Design review of a minibinder against a Shewanella TraR/DksA family transcriptional regulator

Target sequence: MSTTHIRHELSELEANLRKEIGALPPFLEAIGEHYASLSLAELIDKLAQTPLADHPLFCQLNKLDAAFCQLDLGLYGLCSDCEAEIETERLSQDPTEQRCASCAEHYQHEHRHELRLTH

Starting design: ELEEKREKFLKALERLSRYINAIKILIQKGGKNGPTFEEILRDKESSYKLLKKRLKKIEEELEKEEKEE

Modelled complex:
């Protein structure tokens, strides 16, 4: 709810992701020993230039950066597709969520739901 | 302040444009087993459109403010 609480959650996630990166020798070799002093944006820029852009952590870093950016711009919690407020429960489960349930589920989930419900 | 807000949006759009171009190149190279580059691209393109829309509103507000002052 509050900006301070949200920033704390995002910072905790950042710390966890950075810990995972530090445990991966190929990441340390690609970024260098000074990765801890890099901003999130600098980290993403460096990784995008390496084969490690294929690693799942790269996707997670991009989502985290987007969440921080939206927070700084006053847009945190708004769906990127329709601008509606993202459900509080979705943001509780993933503070980097960028879409409301409707936009996230529009095409594929409607097909899956129809298939399940026709049983 | 609106001018400071405008600058933040411009910087964010510039960064998004660079990321979008880089991701498009990665997709063209055909990375099959990496993260879902297409999902990342879709996310960044949605954000770019939203920020462009909001920037236009900020610029319109700045223009009105200058005329009234």
């Amino acid at each position: 709810m509050s900006t301070t609480h949200i920033r704390h959650e995002l910072s905790e996630l950042e710390a966890n992701l950075r810990k995972e990166i530090g445990a991966l020798p190929p990441f340390l070799e690609a970024i260098g020993e000074h990765y801890a002093s890099l901003s999130l944006a600098e980290l993403i820029d460096k990784l995008a230039q390496t084969p490690l852009a294929d690693h799942p952590l790269f996707c997670q870093l991009n989502k985290l950066d987007a969440a921080f950016c939206q927070l700084d711009l006053g847009l945190y919690g708004l769906c990127s597709d329709c601008e509606a407020e993202i459900e509080t429960e979705r943001l509780s489960q993933d503070p980097t969520e960028q879409r409301c349930a409707s936009c996230a589920e529009h095409y594929q989930h409607e097909h899956r739901h129809e298939l399940r419900l026709t049983h | 302040e609106l001018e400071e807000k405008r600058e933040k949006f411009l910087k964010a759009l510039e960064r998004l444009s660079r990321y979008i171009n880089a991701i498009k190149i990665l997709i063209q190279k055909g990375g099959k087993n990496g993260p879902t580059f297409e999902e990342i691209l879709r996310d960044k393109e949605s954000s770019y459109k939203l920020l462009k829309k909001r920037l236009k509103k900020i610029e319109e507000e700045l223009e009105k403010e200058e005329k009234e002052e």

The starting design was a 69-residue minibinder with two helices joined by a loop. Every structure and binding outcome described here was computed, and none was measured.

On the first helix, F9 lay against the target's L73 and L75, Y19 and I23 met its I44 and F58, and R15 paired with its D65. The second helix ran from the target's A53 and D54, beside binder F37, to its E83, which paired with binder K53 and R54. Midway, binder D43 and S46 engaged a target loop at Q98 and R99. All mutations were in the binder, and each candidate was built on and compared with the current lead, initially the starting design.

1. D43→E was predicted to diminish binding sharply. Aspartate had nestled against the target's Q98, hydrogen-bonded to it and formed a salt bridge with R99. Glutamate kept only the salt bridge, and binder F37 and K44 also lost packing. The charge was unchanged, so the extra length was the likely problem.

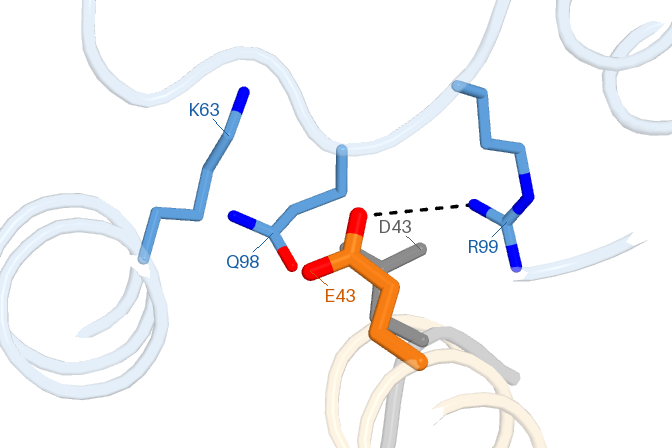
D43→E near target K63, Q98 and R99, with the old side chain in gray, the new one in orange and target residues in blue. Dashes in these pictures mark polar contacts in a single prediction; the text counts only contacts that most of the models share.

2. Y19→F, P35→E and R54→N were together predicted to be tolerated, leaving the lead unchanged. Phenylalanine kept the contact with target I44 and added N62, while asparagine stayed against target L75 and replaced the E83 salt bridge with a hydrogen bond. Position 35 had no lasting target contact in either form.

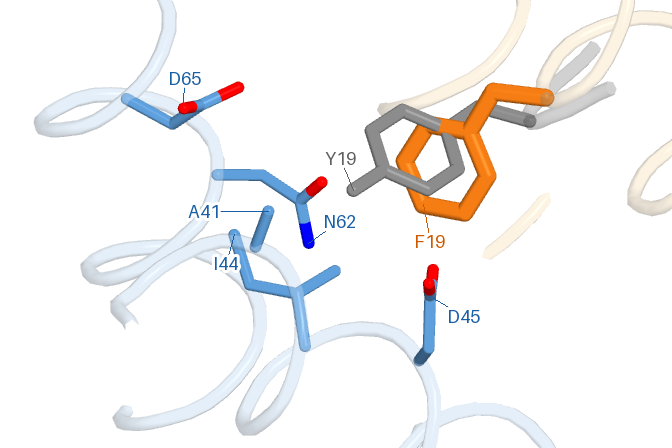
Y19→F among target A41, I44, D45, N62 and D65.

3. With N21→D, F37→Y and S47→L, the modelled interface improved, and this candidate became the current lead. Tyrosine, which adds a hydroxyl to the ring, hydrogen-bonded to target D54 and to the backbone of A53 and D54. Leucine filled space against target A66 and Q70, where serine had made only glancing contact. Position 21 stayed off the interface. Either new set of contacts could have helped, but neither was tested alone.

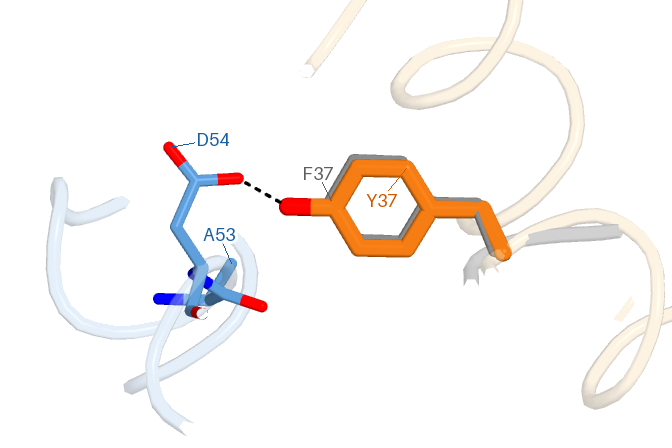
F37→Y beside target A53 and D54.

4. D43→E, now on the new lead, made the design less likely to bind, by the model, and was dropped. Glutamate held the salt bridge to target R99 and this time still touched Q98, but the Q98 hydrogen bond disappeared again. That repeated loss suggested the longer side chain placed its carboxylate poorly.

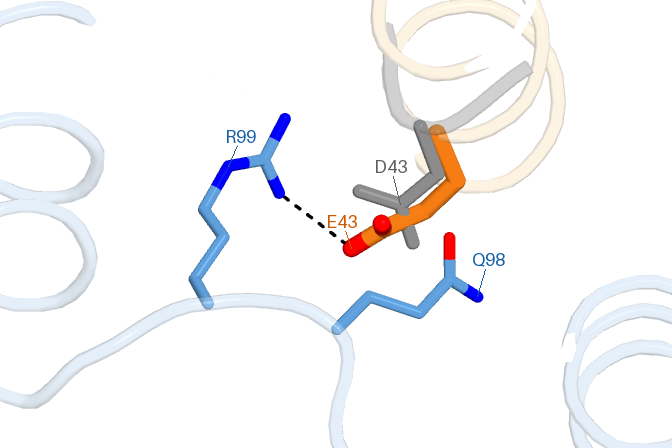
D43→E beside target Q98 and R99.

5. Y19→L, Y37→K and L47→S left predicted binding about level and were not adopted. Leucine only grazed target I44, lysine exchanged tyrosine's hydrogen bonds for a salt bridge with target D54, and serine gave up the packing against A66 and Q70. The new charge pair, and a fresh contact between binder L26 and target A48, may have compensated. Neither Y37 nor L47 appeared indispensable.

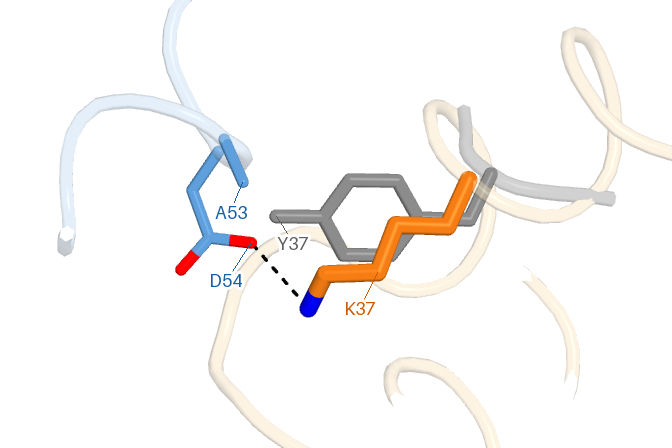
Y37→K beside target A53 and D54.

6. The modelled interface deteriorated with Y19→R, R42→W and D43→S, so the lead stood. Arginine at 19 gained salt bridges to target D45 and D65, but tryptophan at 42 forfeited those to D81 and E110. Serine at 43 hydrogen-bonded to target R99 and no longer reached Q98. Losing Q98 echoed the glutamate candidates, although the blame could not be assigned to one mutation.

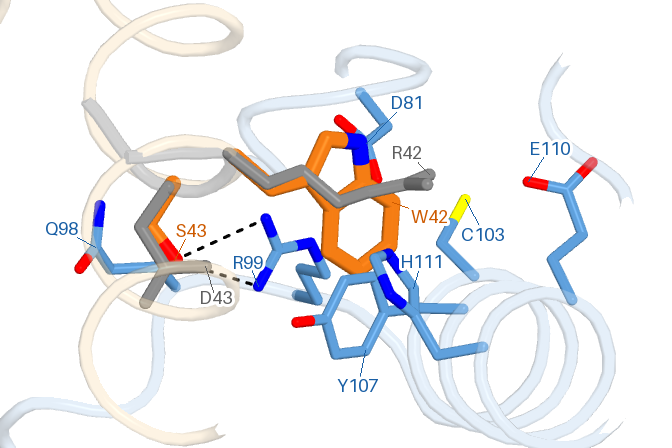
R42→W and D43→S near target D81, Q98, R99, Y107 and E110.

7. K44→N had little effect on predicted binding and was not kept. Asparagine preserved the hydrogen bond to target N62 without lysine's packing. Elsewhere, binder Y19 gained a bond to target D65 and Y37 met F58 and C59, while D43 lost its bond to Q98. That bond could evidently go without a net penalty, so it was probably not the whole explanation for glutamate's results.

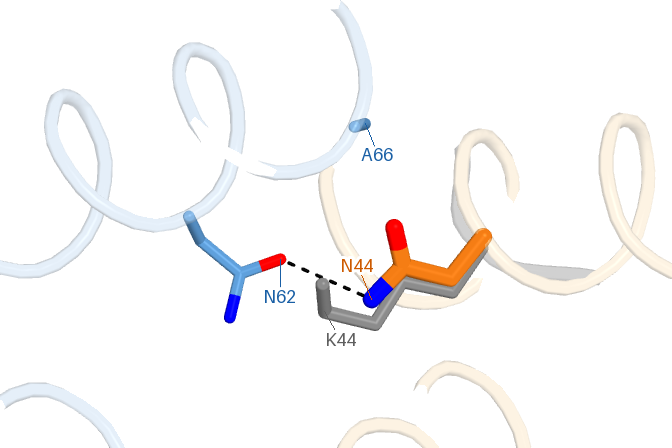
K44→N near target N62 and A66.

8. K57→R was neutral in the model, and the lead was retained. Arginine formed a salt bridge with target E83, where lysine had made no consistent contact, while binder R42 lost its pairing with D81. Since binder K53 and R54 already served E83, another positive partner may have added little.

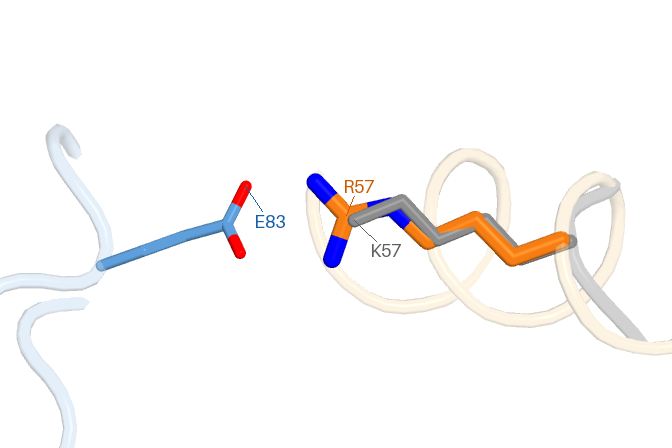
K57→R beside target E83.

9. T36→M, D43→N and K44→N were predicted to boost binding and were carried forward as the current lead. Methionine reached target D54 and C59, giving position 36 packing that threonine had lacked. Asparagine at 43, close to aspartate in size, stayed against target Q98, bonded to it through the binder backbone and hydrogen-bonded to R99 in place of the salt bridge. N44 kept the bond to target N62. Because K44→N alone had been neutral, the gain more plausibly came from 36, 43 or the combination.

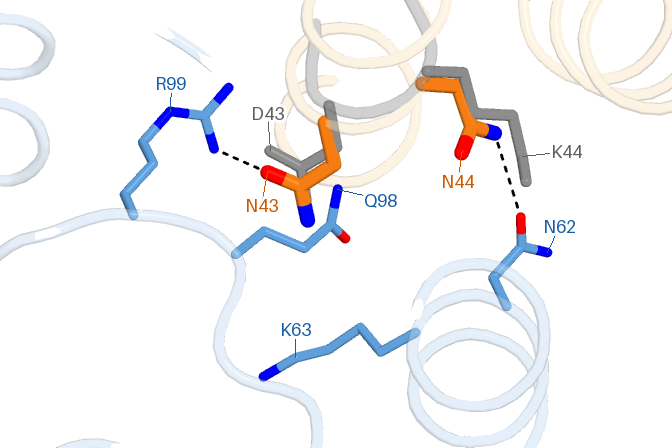
D43→N and K44→N near target N62, K63, Q98 and R99.

10. N33→D, in the binder's loop, was predicted to be damaging and was discarded. Asparagine had rested against target D54 and hydrogen-bonded to both its side chain and its backbone. Aspartate lost these contacts and set a negative charge beside another, so repulsion and the missing hydrogen-bond donor were the likely causes. Binder N43 also lost its backbone bond to target Q98.

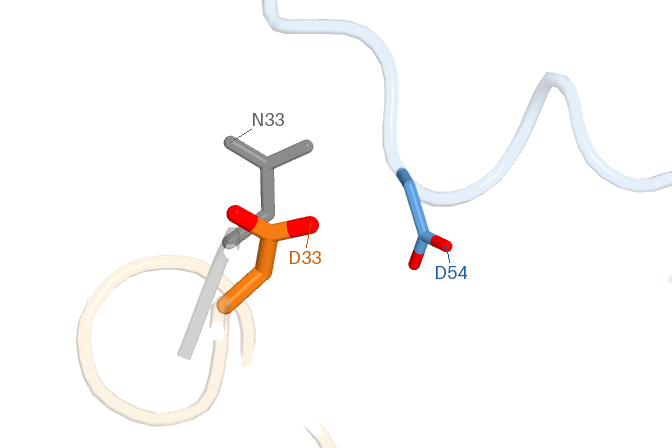
N33→D beside target D54.

11. The modelled interface held steady with L51→I, which was not taken up. Both isomers lay against target L73, and binder R54 regained a contact with L75. This hydrophobic spot seemed to accept either branching pattern.

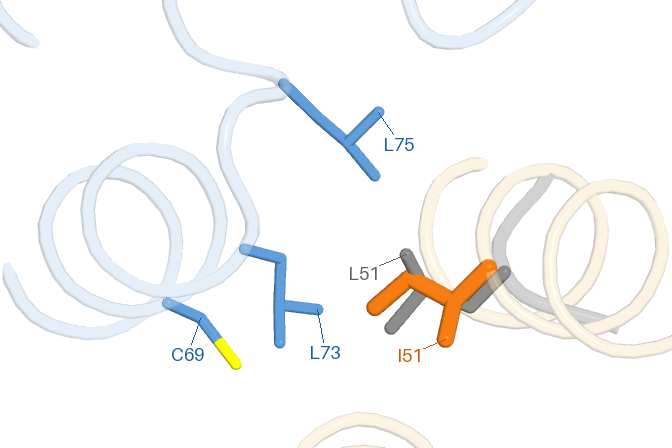
L51→I near target C69, L73 and L75.

12. R42→M left the design about as likely to bind, by the model, so arginine stayed. Methionine maintained the packing against target Y107, though the backbone hydrogen bond to R99 was lost. A long, flexible side chain appeared sufficient here, even without a charge.

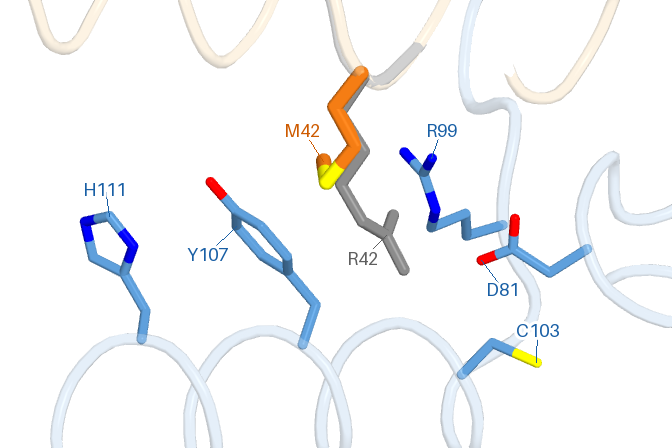
R42→M near target D81, R99 and Y107.

13. R15→Q was predicted to be tolerated but did not displace the lead. Glutamine still touched target A41 and gave up the salt bridge with D65, which suggested that this charge pair contributed little.

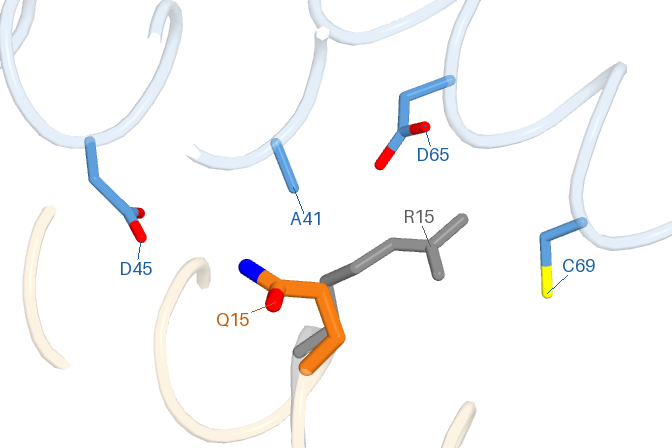
R15→Q near target A41, D45 and D65.

14. Together, A12→G, Y19→H and S46→R were predicted to diminish binding and were set aside. Serine had sat against target S80 and hydrogen-bonded to D81 and R99. Arginine lost those interactions and brought its positive charge close to R99, and the backbone bonds from binder R42 and N43 to that loop vanished. Histidine kept most of tyrosine's contacts, and position 12 hardly met the target in either form. S46→R was the likeliest cause, though glycine could also have destabilized the first helix.

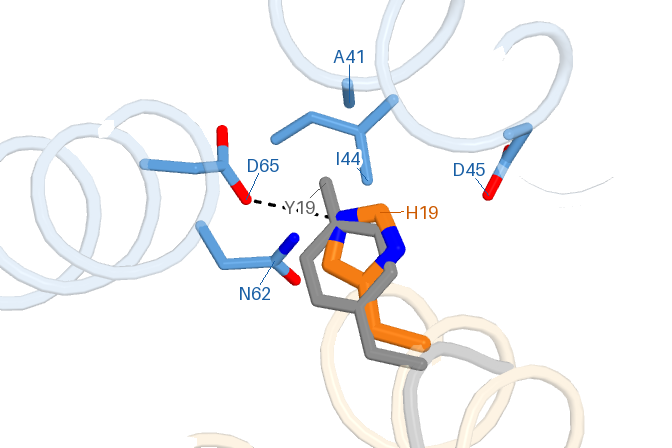
Y19→H among target A41, I44, D45, N62 and D65.

15. Predicted binding was essentially unchanged by R54→Q, and the lead remained. Glutamine leaned against target L75 instead of forming a salt bridge with E83. Binder K53 still paired with E83, which may have made the arginine's charge dispensable.

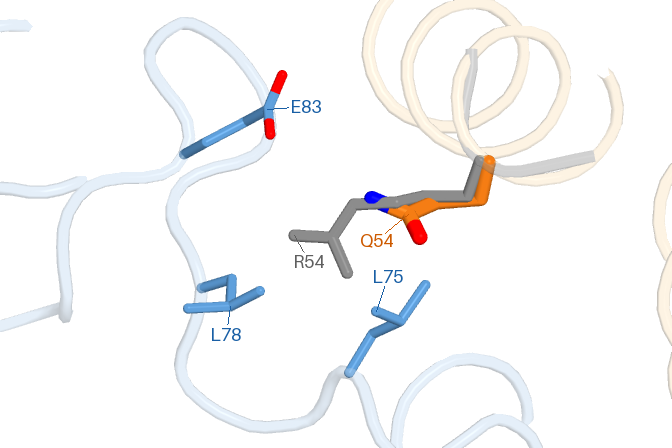
R54→Q near target L75, L78 and E83.

16. The candidate carrying E39→D, K53→M and R54→K was less likely to bind, by the model, and went no further. Methionine lost position 53's salt bridge to target E83, although lysine at 54 kept its own. Aspartate at 39 found a hydrogen bond to target Y107, where glutamate had merely brushed C59 and K63, and binder N43 lost its backbone bond to Q98. Either loss might have mattered, but the mutations were not separated.

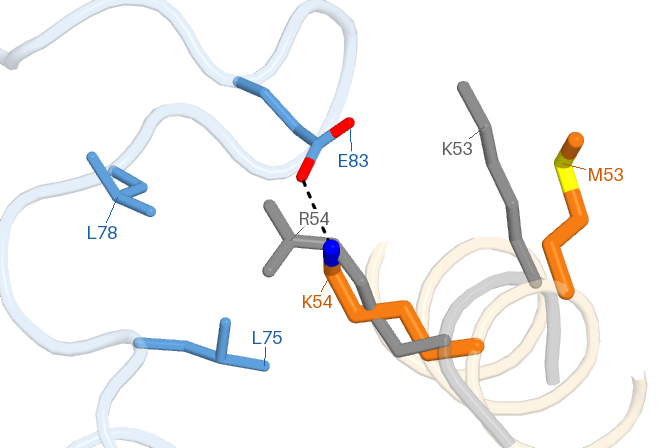
R54→K and K53→M near target L75, L78 and E83.

17. K32→G was predicted to be advantageous and became the current lead. Lysine had made no sustained contact and glycine only skimmed target D54, but the neighboring binder residues shifted. N33 now bonded to D54 through its own backbone, losing its packing and its bond to the target backbone. M36 reached target H55, and Y37 settled against D54 while releasing the A53 backbone. Glycine's conformational freedom may have let the loop seat better.

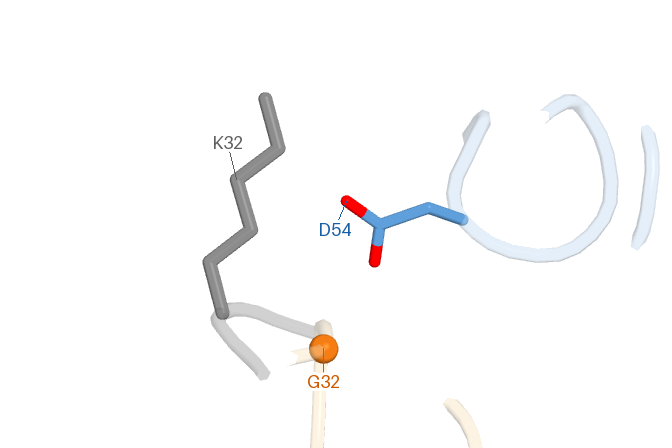
K32→G beside target D54, with the old binder laid onto the new pose.

18. With R15→S, R42→H and L47→V, the modelled interface deteriorated, and the lead was kept. Serine lost target A41 and D65, and the shorter valine lost the packing against A66 and Q70. Histidine stayed against target Y107 and bonded to D81, but hydrogen bonds from binder positions 42, 43 and 46 to Q98 or R99 disappeared. Other substitutions at all three mutated sites had been tolerated, so the losses may have been cumulative.

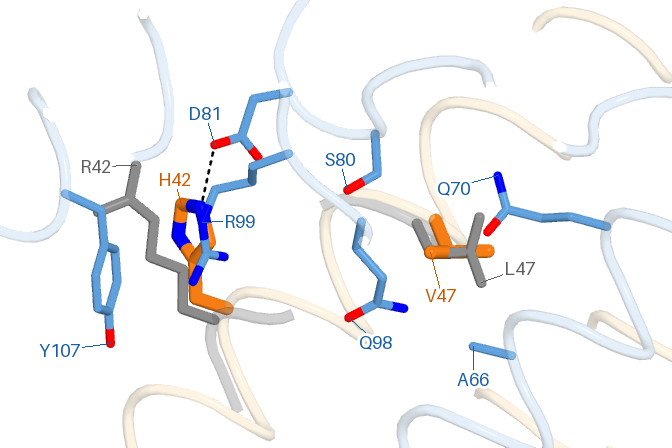
R42→H and L47→V near target A66, Q70, D81, Q98, R99 and Y107.

The best design overall was candidate 17, which carried N21→D, K32→G, T36→M, F37→Y, D43→N, K44→N and S47→L. It was far more likely to bind than the starting design, by the model, and its interface was predicted with confidence.

Final design: ELEEKREKFLKALERLSRYIDAIKILIQKGGGNGPMYEEILRNNESLYKLLKKRLKKIEEELEKEEKEE

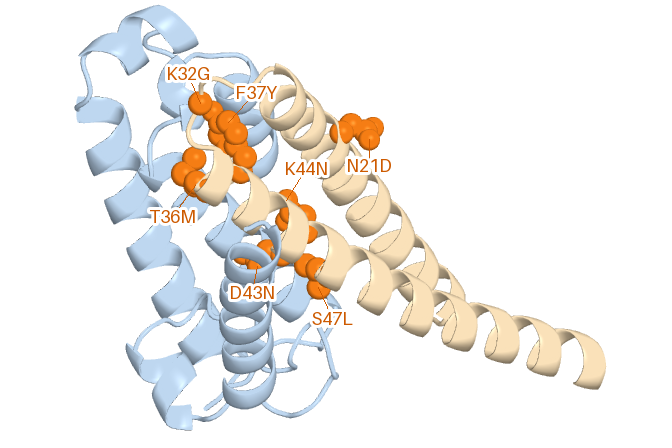
The final complex, with the target in pale blue, the binder in pale orange and side chains that differ from the start as orange spheres.

The predictions favored compact polar side chains against the target's Q98 and R99: asparagine or aspartate at binder position 43, and serine at 46, which also reached D81. Around target D54 they favored a glycine at 32 and an asparagine at 33, followed by methionine at 36 and tyrosine at 37, although those last two were introduced only alongside other mutations.

Between and beyond these sites, binder I40 covered target F58 and C59, L47 met A66 and Q70, Y19 met I44, and F9 and L51 met L73. These contacts suited hydrophobic or aromatic side chains, though F9 and I40 were never varied. The charges at 15, 42 and 54 were individually replaceable, and an added salt bridge from 57 brought no predicted gain.

The clearest things to avoid, by the model, were glutamate at 43 and aspartate at 33. Evidence from combined mutations also argued, less firmly, against a bulky positive residue at 46, removing the lysine at 53, and shortening several interface side chains at once.